Mutating a nanobody against an arginase family protein

The target, an arginase family protein from Pseudomonadota: MERNAGQYCLSDLEPFSWLSQRWGDCFGILWIDTHPDVMTPKEYENAHAHVLGALMGSGDPELTQRVNQPVPASRIFIAGIHSPNDYERDFIAAHNIRIASPEQVQLKQSGIAEWIKREGITHLAVHFDLDALDYHKFRAVMFARSDKDAPSWDGVAKGKLELDDVVNIISEAESVADIVGLGITEHLPWDAINLRDMLAKLPLFRN

The starting nanobody: DVQLQASGGGSVQAGGSLRLSCVASQNPDLLKAAGWYRQVPGSQRERVALIKRDGTIYAGSVEGRFTISRDNAKNSIYLQMNNLKPEDSAVYYCRAISSGSYWGQGTQVTVSS

Folding the sequences together gives this model.
Amino acid sequence: MERNAGQYCLSDLEPFSWLSQRWGDCFGILWIDTHPDVMTPKEYENAHAHVLGALMGSGDPELTQRVNQPVPASRIFIAGIHSPNDYERDFIAAHNIRIASPEQVQLKQSGIAEWIKREGITHLAVHFDLDALDYHKFRAVMFARSDKDAPSWDGVAKGKLELDDVVNIISEAESVADIVGLGITEHLPWDAINLRDMLAKLPLFRN
Amino acid sequence: DVQLQASGGGSVQAGGSLRLSCVASQNPDLLKAAGWYRQVPGSQRERVALIKRDGTIYAGSVEGRFTISRDNAKNSIYLQMNNLKPEDSAVYYCRAISSGSYWGQGTQVTVSS
Repeated sequence: MERNAGQYCLSDLEPFSWLSQRWGDCFGILWIDTHPDVMTPKEYENAHAHVLGALMGSGDPELTQRVNQPVPASRIFIAGIHSPNDYERDFIAAHNIRIASPEQVQLKQSGIAEWIKREGITHLAVHFDLDALDYHKFRAVMFARSDKDAPSWDGVAKGKLELDDVVNIISEAESVADIVGLGITEHLPWDAINLRDMLAKLPLFRN
Repeated sequence: DVQLQASGGGSVQAGGSLRLSCVASQNPDLLKAAGWYRQVPGSQRERVALIKRDGTIYAGSVEGRFTISRDNAKNSIYLQMNNLKPEDSAVYYCRAISSGSYWGQGTQVTVSS
């Protein structure tokens, strides 16, 4: 079954590009995901794995041509990344992209507020891939997936965050910047009750 | 919309001081951020200083010499520039960030050696 791109990483390309154009050098992105979505068609053919790279002006021309004002690496923060593959690790290092491991997020030692202040970010978009969550805590939907997908998971990091970890890092960012975009994506069914409760705590969905 | 009027530019010898002023059409506390940018001919505009609710940010080349501030009673944002150097010569622009991003007209700063 094909996933709905309207609710996934690909759906963030146009809105986040517009926010980057609107806010310029005061715009940053918090990317909550187990993987950085920086691969090109050479490394990974799935289009949603390319969105962050495209927002930075890298990768598939069909995607990058939609990004009028690329976001520099200094205004990107990736949270929840775990066990990146060789390409992802090299890309992060080459661009000096700020990251926080799942443990750093859990211990409230991510450095997110310091980064926002240091880079002069006033407006932040958040990308939240539900695959960043520990599926044992959020939902055991991995067991419902066909075992046909098991080999395709080799080399793909698995989420370690809990819902409260995500709420906490977003709230920390909100204390020092306005959250002006929130893209939530998923590759697996969600626990609807936990998701609803989590959304009620986030800036754009409170009240 | 925010309207901005920048002033206070001029000529000064190296080591001197200038204060730039930017009068805003609304109370600066109601802005998300306000800042000063500068541009030399043939280059892109660069951020010099930004003031937010939670603090201030400076370009490395001016840190310790320039101070951004705001005066809500006068609807004004200032840039105090001390120990000026010839490389500080540029057109300076103020910027306000609210529901959108707004720019004042430039004011020329010239620092002679």

The site includes the target's helical residues R22, W23, I116 to E119 and E174 to V176, strand residue H123, and loop residues D25, C26, G120 to T122, A177 and D178. Numbering is sequential along each chain, not by an antibody scheme, and mutations are always in the nanobody. Every structure and outcome here is computed, with nothing measured. Each mutant is made from and compared with the working design, the best so far. Initially that is the starting nanobody, which has no reliably predicted pose.

R53A/D54E removes a positive charge and lengthens an acidic side chain in CDR2, where no contacts can yet be assigned. The mutant ranks lower. It also lacks a reliable pose, so the cause is unclear.

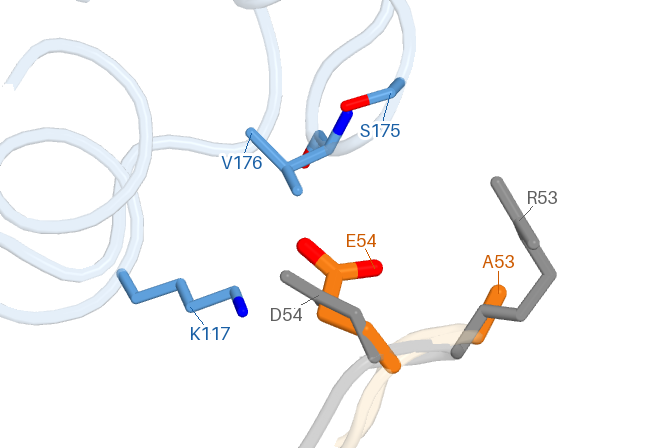
R53A/D54E near target K117, S175 and V176, with old side chains gray, new ones orange and target residues blue. In every panel, a dashed line is a polar contact in that particular model; only those that persist from model to model count as bonds in the text.

L50V/K52W changes two other CDR2 residues without known partners, shrinking one and making the other aromatic. Predicted binding is reduced, and no dependable pose emerges to explain why.

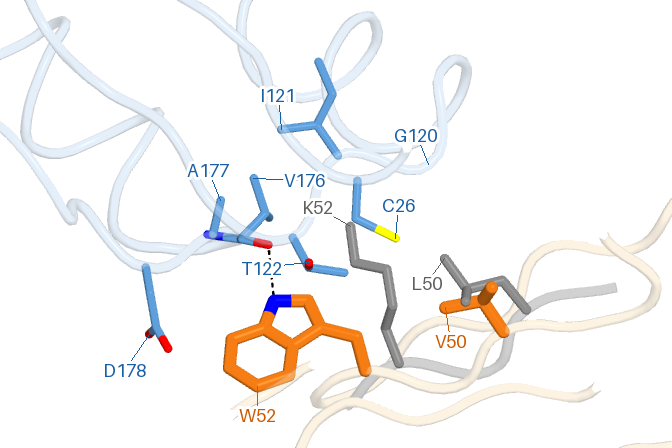
L50V/K52W near target G120 to T122 and V176 to D178.

S98P/S99R replaces two CDR3 serines, also without assigned contacts. This mutant ranks lower and remains unplaced. Proline restricts the backbone, but either mutation could be responsible.

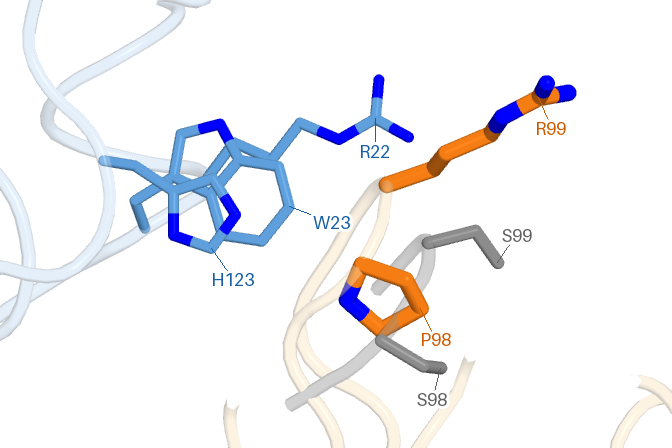
S98P/S99R near target R22, W23 and H123.

R95K keeps the charge of a CDR3 arginine whose partners are unknown. Predicted binding is reduced. The pose stays uncertain, though charge alone seems insufficient here.

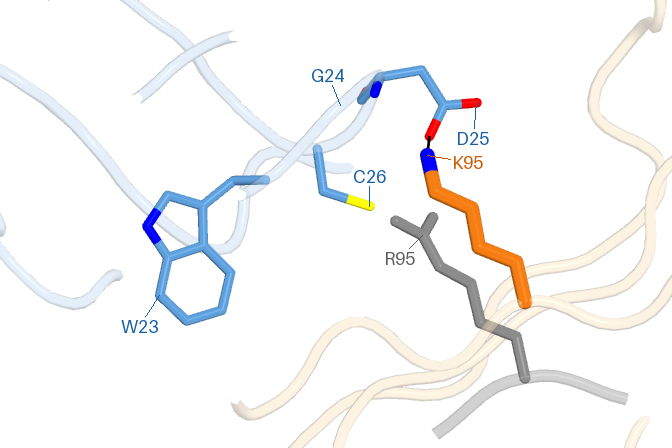
R95K near target W23 to C26.

K32R/G55Y swaps a basic residue in CDR1 and puts a ring on a CDR2 glycine, neither with defined contacts. Predicted binding is improved, and this becomes the working design. A pose appears: R32 forms a salt bridge with target D178, while Y55 lies against target K117 and hydrogen-bonds to the I121 backbone. Both plausibly help anchor the nanobody.

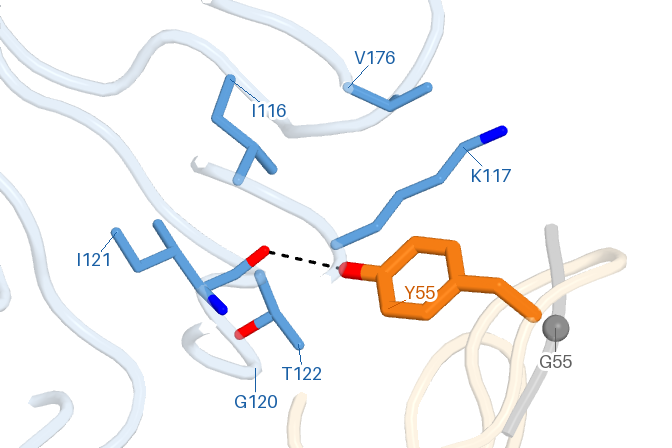
G55Y near target K117, I121 and V176.

R95A/S99G strips two CDR3 side chains. In the working design, R95 pairs with target D25 and hydrogen-bonds to the W23 backbone, while the S99 backbone bonds to target R22. The mutant ranks far lower and has no reliable pose. Losing the arginine's interactions is a likely cause, though glycine may also loosen the loop.

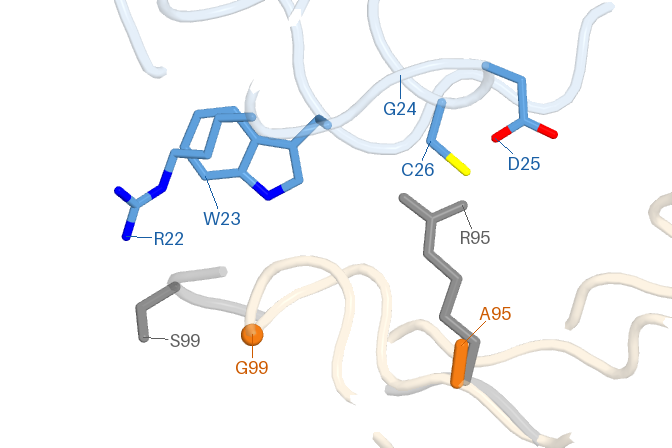
R95A/S99G near target R22, W23 and D25.

Y55G/S101L removes the tyrosine contacting target K117 and I121, and enlarges a CDR3 serine that grazes target R22. Predicted binding is sharply reduced. The pose dissolves, consistent with an anchoring role for Y55, although the leucine may contribute.

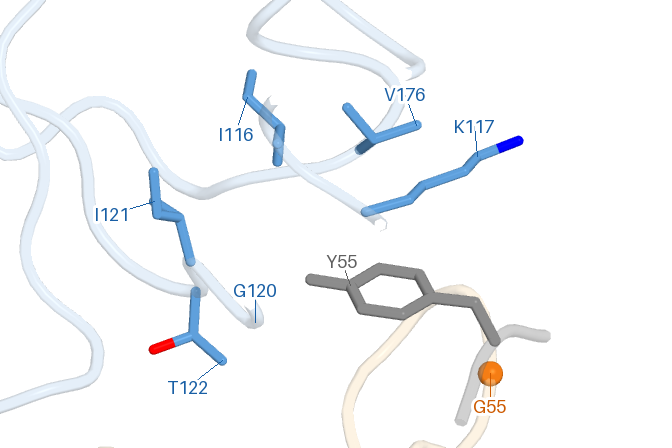
Y55G near target K117 and I121.

A33T/S99T alters a CDR1 alanine resting on target T122 and the serine whose backbone bonds to target R22. Predicted binding is essentially unchanged, and the working design stays. T33 still meets T122, while T99 only brushes target R22 and W23, suggesting that the backbone bond is dispensable.

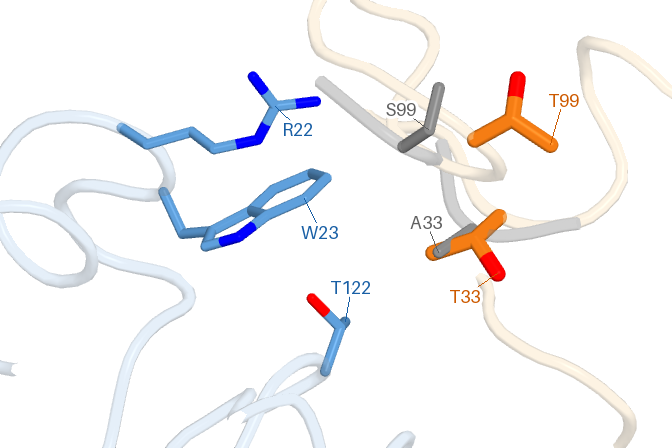
A33T/S99T near target R22, W23 and T122.

L50R puts a charge in place of the leucine lying against target G120 and T122. The mutant ranks far lower, with no trustworthy pose. This small, uncharged patch probably suits a compact hydrophobic side chain better than a long, charged one.

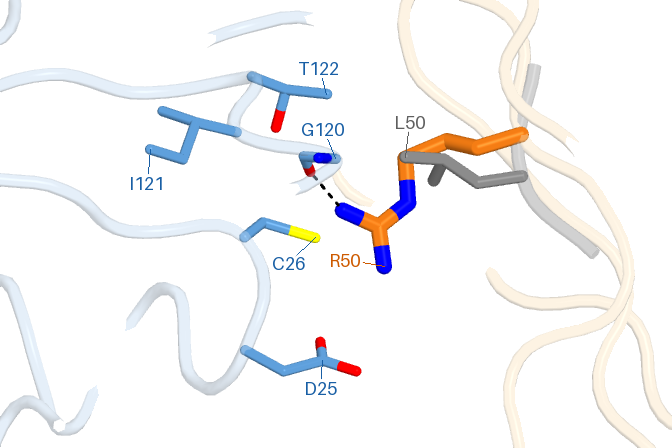
L50R near target G120 and T122.

Y55F/I57V removes the hydroxyl from the tyrosine contacting target K117 and I121, and shortens a CDR2 isoleucine packed against target E119 and G120. Predicted binding is improved, so both mutations carry forward. F55 keeps K117 but loses the hydrogen bond, and V57 only skims target K117, R118 and G120. Nanobody I97 gains contact with target W23, while nanobody K52 leaves target A177. These shifts do not clearly explain the gain.

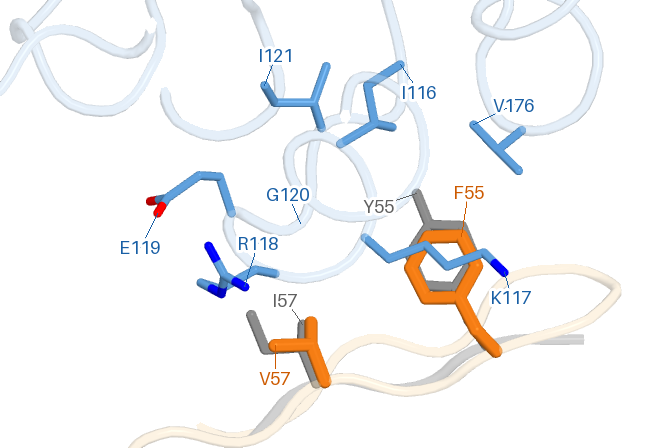
Y55F/I57V near target K117 to I121.

R53K/F55Y changes an arginine with no consistent partner and restores the hydroxyl to the ring on target K117. The mutant ranks higher and becomes the working design. K53 hydrogen-bonds to the target's E174 backbone and lies against V176. Y55 packs against target K117 and V176 and bonds to the I121 and V176 backbones. Nanobody A33 and K52 regain target T122 and A177, respectively. The added hydrogen bonds may explain the gain, though neither mutation is isolated.

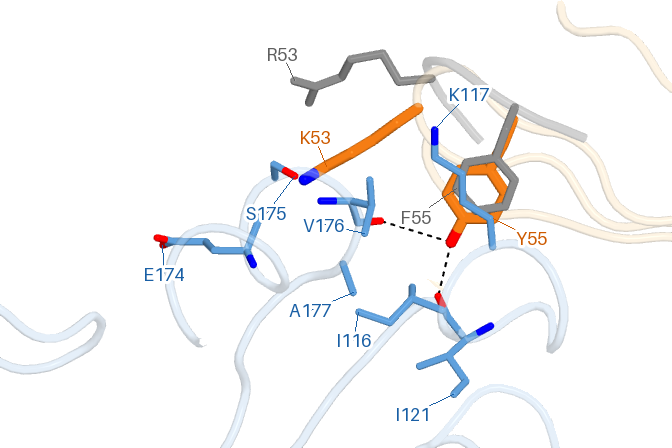
R53K/F55Y near target K117, I121, E174 and V176.

L50H/S98T changes the leucine on target G120 and T122, along with a serine whose backbone bonds to target H123. Predicted binding is greatly reduced, and the nanobody can no longer be placed. A polar ring may fit the leucine's patch poorly, or threonine's branch may disturb CDR3.

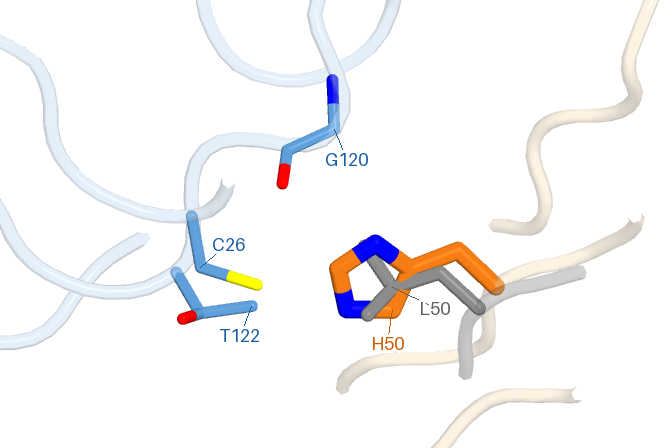
L50H near target G120 and T122.

G100S/S101R enlarges two CDR3 residues, both lightly touching target R22, with G100 also near target W23. This mutant ranks far lower. S100 keeps those light contacts, R101 finds no stable partner, and nanobody S99 loses its bond to R22, although nanobody I97 gains target T122. Lost glycine flexibility or repulsion from R22 might matter, since the contact changes alone seem too modest.

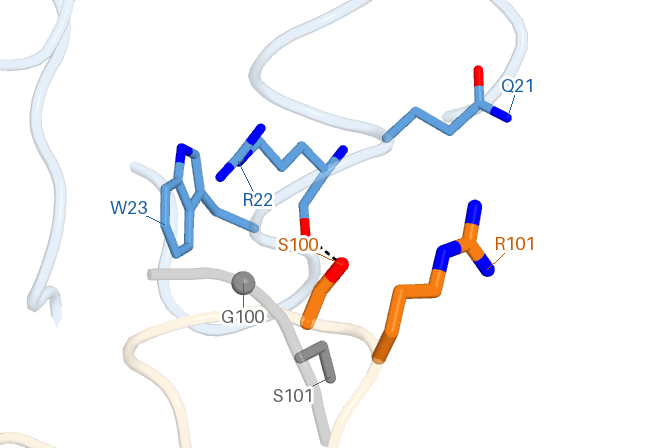
G100S/S101R near target Q21, R22 and W23.

L50Y/S99A replaces the leucine on target G120 and T122 and the serine bonded through its backbone to target R22. Predicted binding is strongly reduced, leaving no reliable pose. Since position 99 has tolerated threonine, the bulky tyrosine is the likelier culprit.

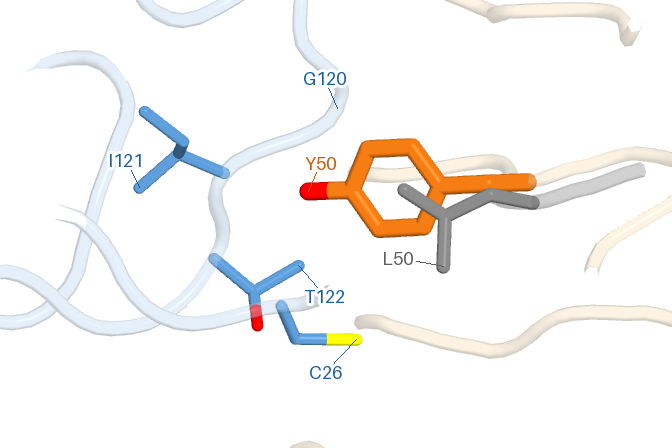
L50Y near target G120 and T122.

Y55F/R95V removes the hydroxyl from the tyrosine bonded to the target's I121 and V176 backbones, and replaces the arginine holding target W23 and D25. The mutant ranks far lower and loses its pose. F55 appeared in an earlier working design, so suspicion falls mainly on valine, which cannot make R95's polar interactions.

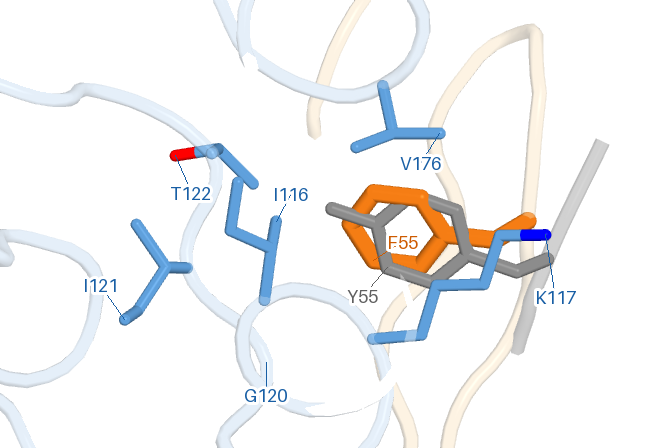
Y55F near target K117, I121 and V176.

K52G deletes a CDR2 side chain that lies against target T122 and A177 and forms a salt bridge with D178. Predicted binding is improved, and the mutation is kept. G52 has no lasting contact, but nanobody K53 now reaches target A177 and D178, and framework R47 pairs with target D25. Y55 loses its contacts with target V176. Removing the lysine may relieve crowding and let its neighbor take over, so even a residue making a salt bridge can be worth replacing.

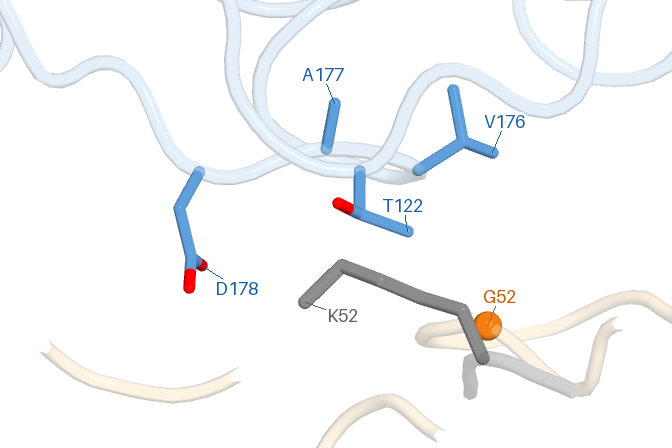
K52G near target T122, A177 and D178.

T56I/S99Y changes a CDR2 threonine with no regular partner and the serine whose backbone bonds to target R22. Predicted binding is about the same, and neither mutation is kept. I56 finds no partner, and Y99 preserves the bond, which needs no particular side chain. Nanobody A33 loses target T122 and S98 loses its bond to target W23, at little apparent net cost.

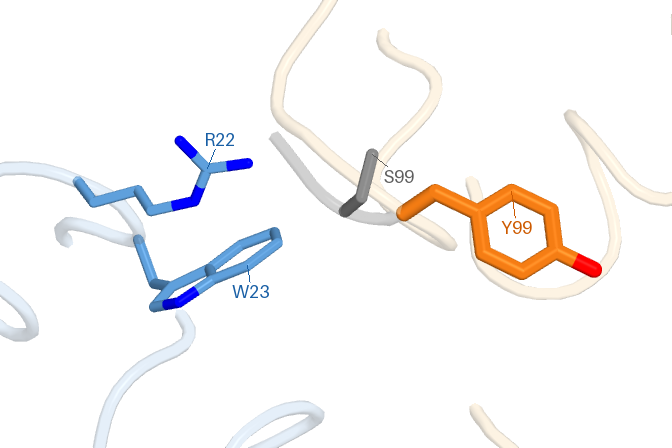
T56I/S99Y near target R22 and W23.

The best design overall carries K32R/K52G/R53K/G55Y/I57V, ranks far higher than the start and has a confidently predicted interface: DVQLQASGGGSVQAGGSLRLSCVASQNPDLLRAAGWYRQVPGSQRERVALIGKDYTVYAGSVEGRFTISRDNAKNSIYLQMNNLKPEDSAVYYCRAISSGSYWGQGTQVTVSS

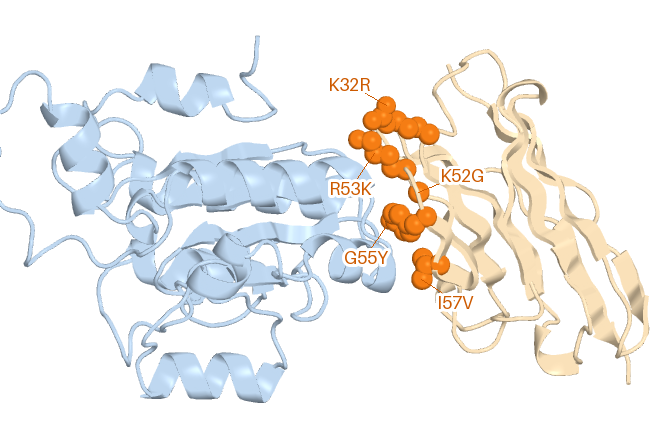
The final complex, with the target pale blue, the nanobody pale orange and side chains differing from the start as orange spheres.

For this target, the predictions favor basic side chains facing its two aspartates. Nanobody R32 and K53 pair with target D178, while R47 and R95 pair with target D25, which framework Y37 also hydrogen-bonds. The target's backbone supplies further partners: W23 for R95, E174 for K53, and D25, E119 and G120 for R47.

Between these charged anchors, the predictions favor leucine at nanobody position 50 against target G120 and T122, a small residue at 33, and an aromatic ring at 55 against target K117, with tyrosine adding a bond to the I121 backbone. Glycine is preferred to lysine at 52, and valine at 57 arrived in a favorable pair. Nanobody S98 and S99 use their backbones to reach target R22, W23 and H123, and position 99 accepts threonine or tyrosine.

The predictions argue against replacing R95, even with lysine, putting charge or rings at 50, stripping the ring from 55, or enlarging 100 and 101. Of these warnings, only R95K and L50R rest on single mutations, and the others are inferred from pairs.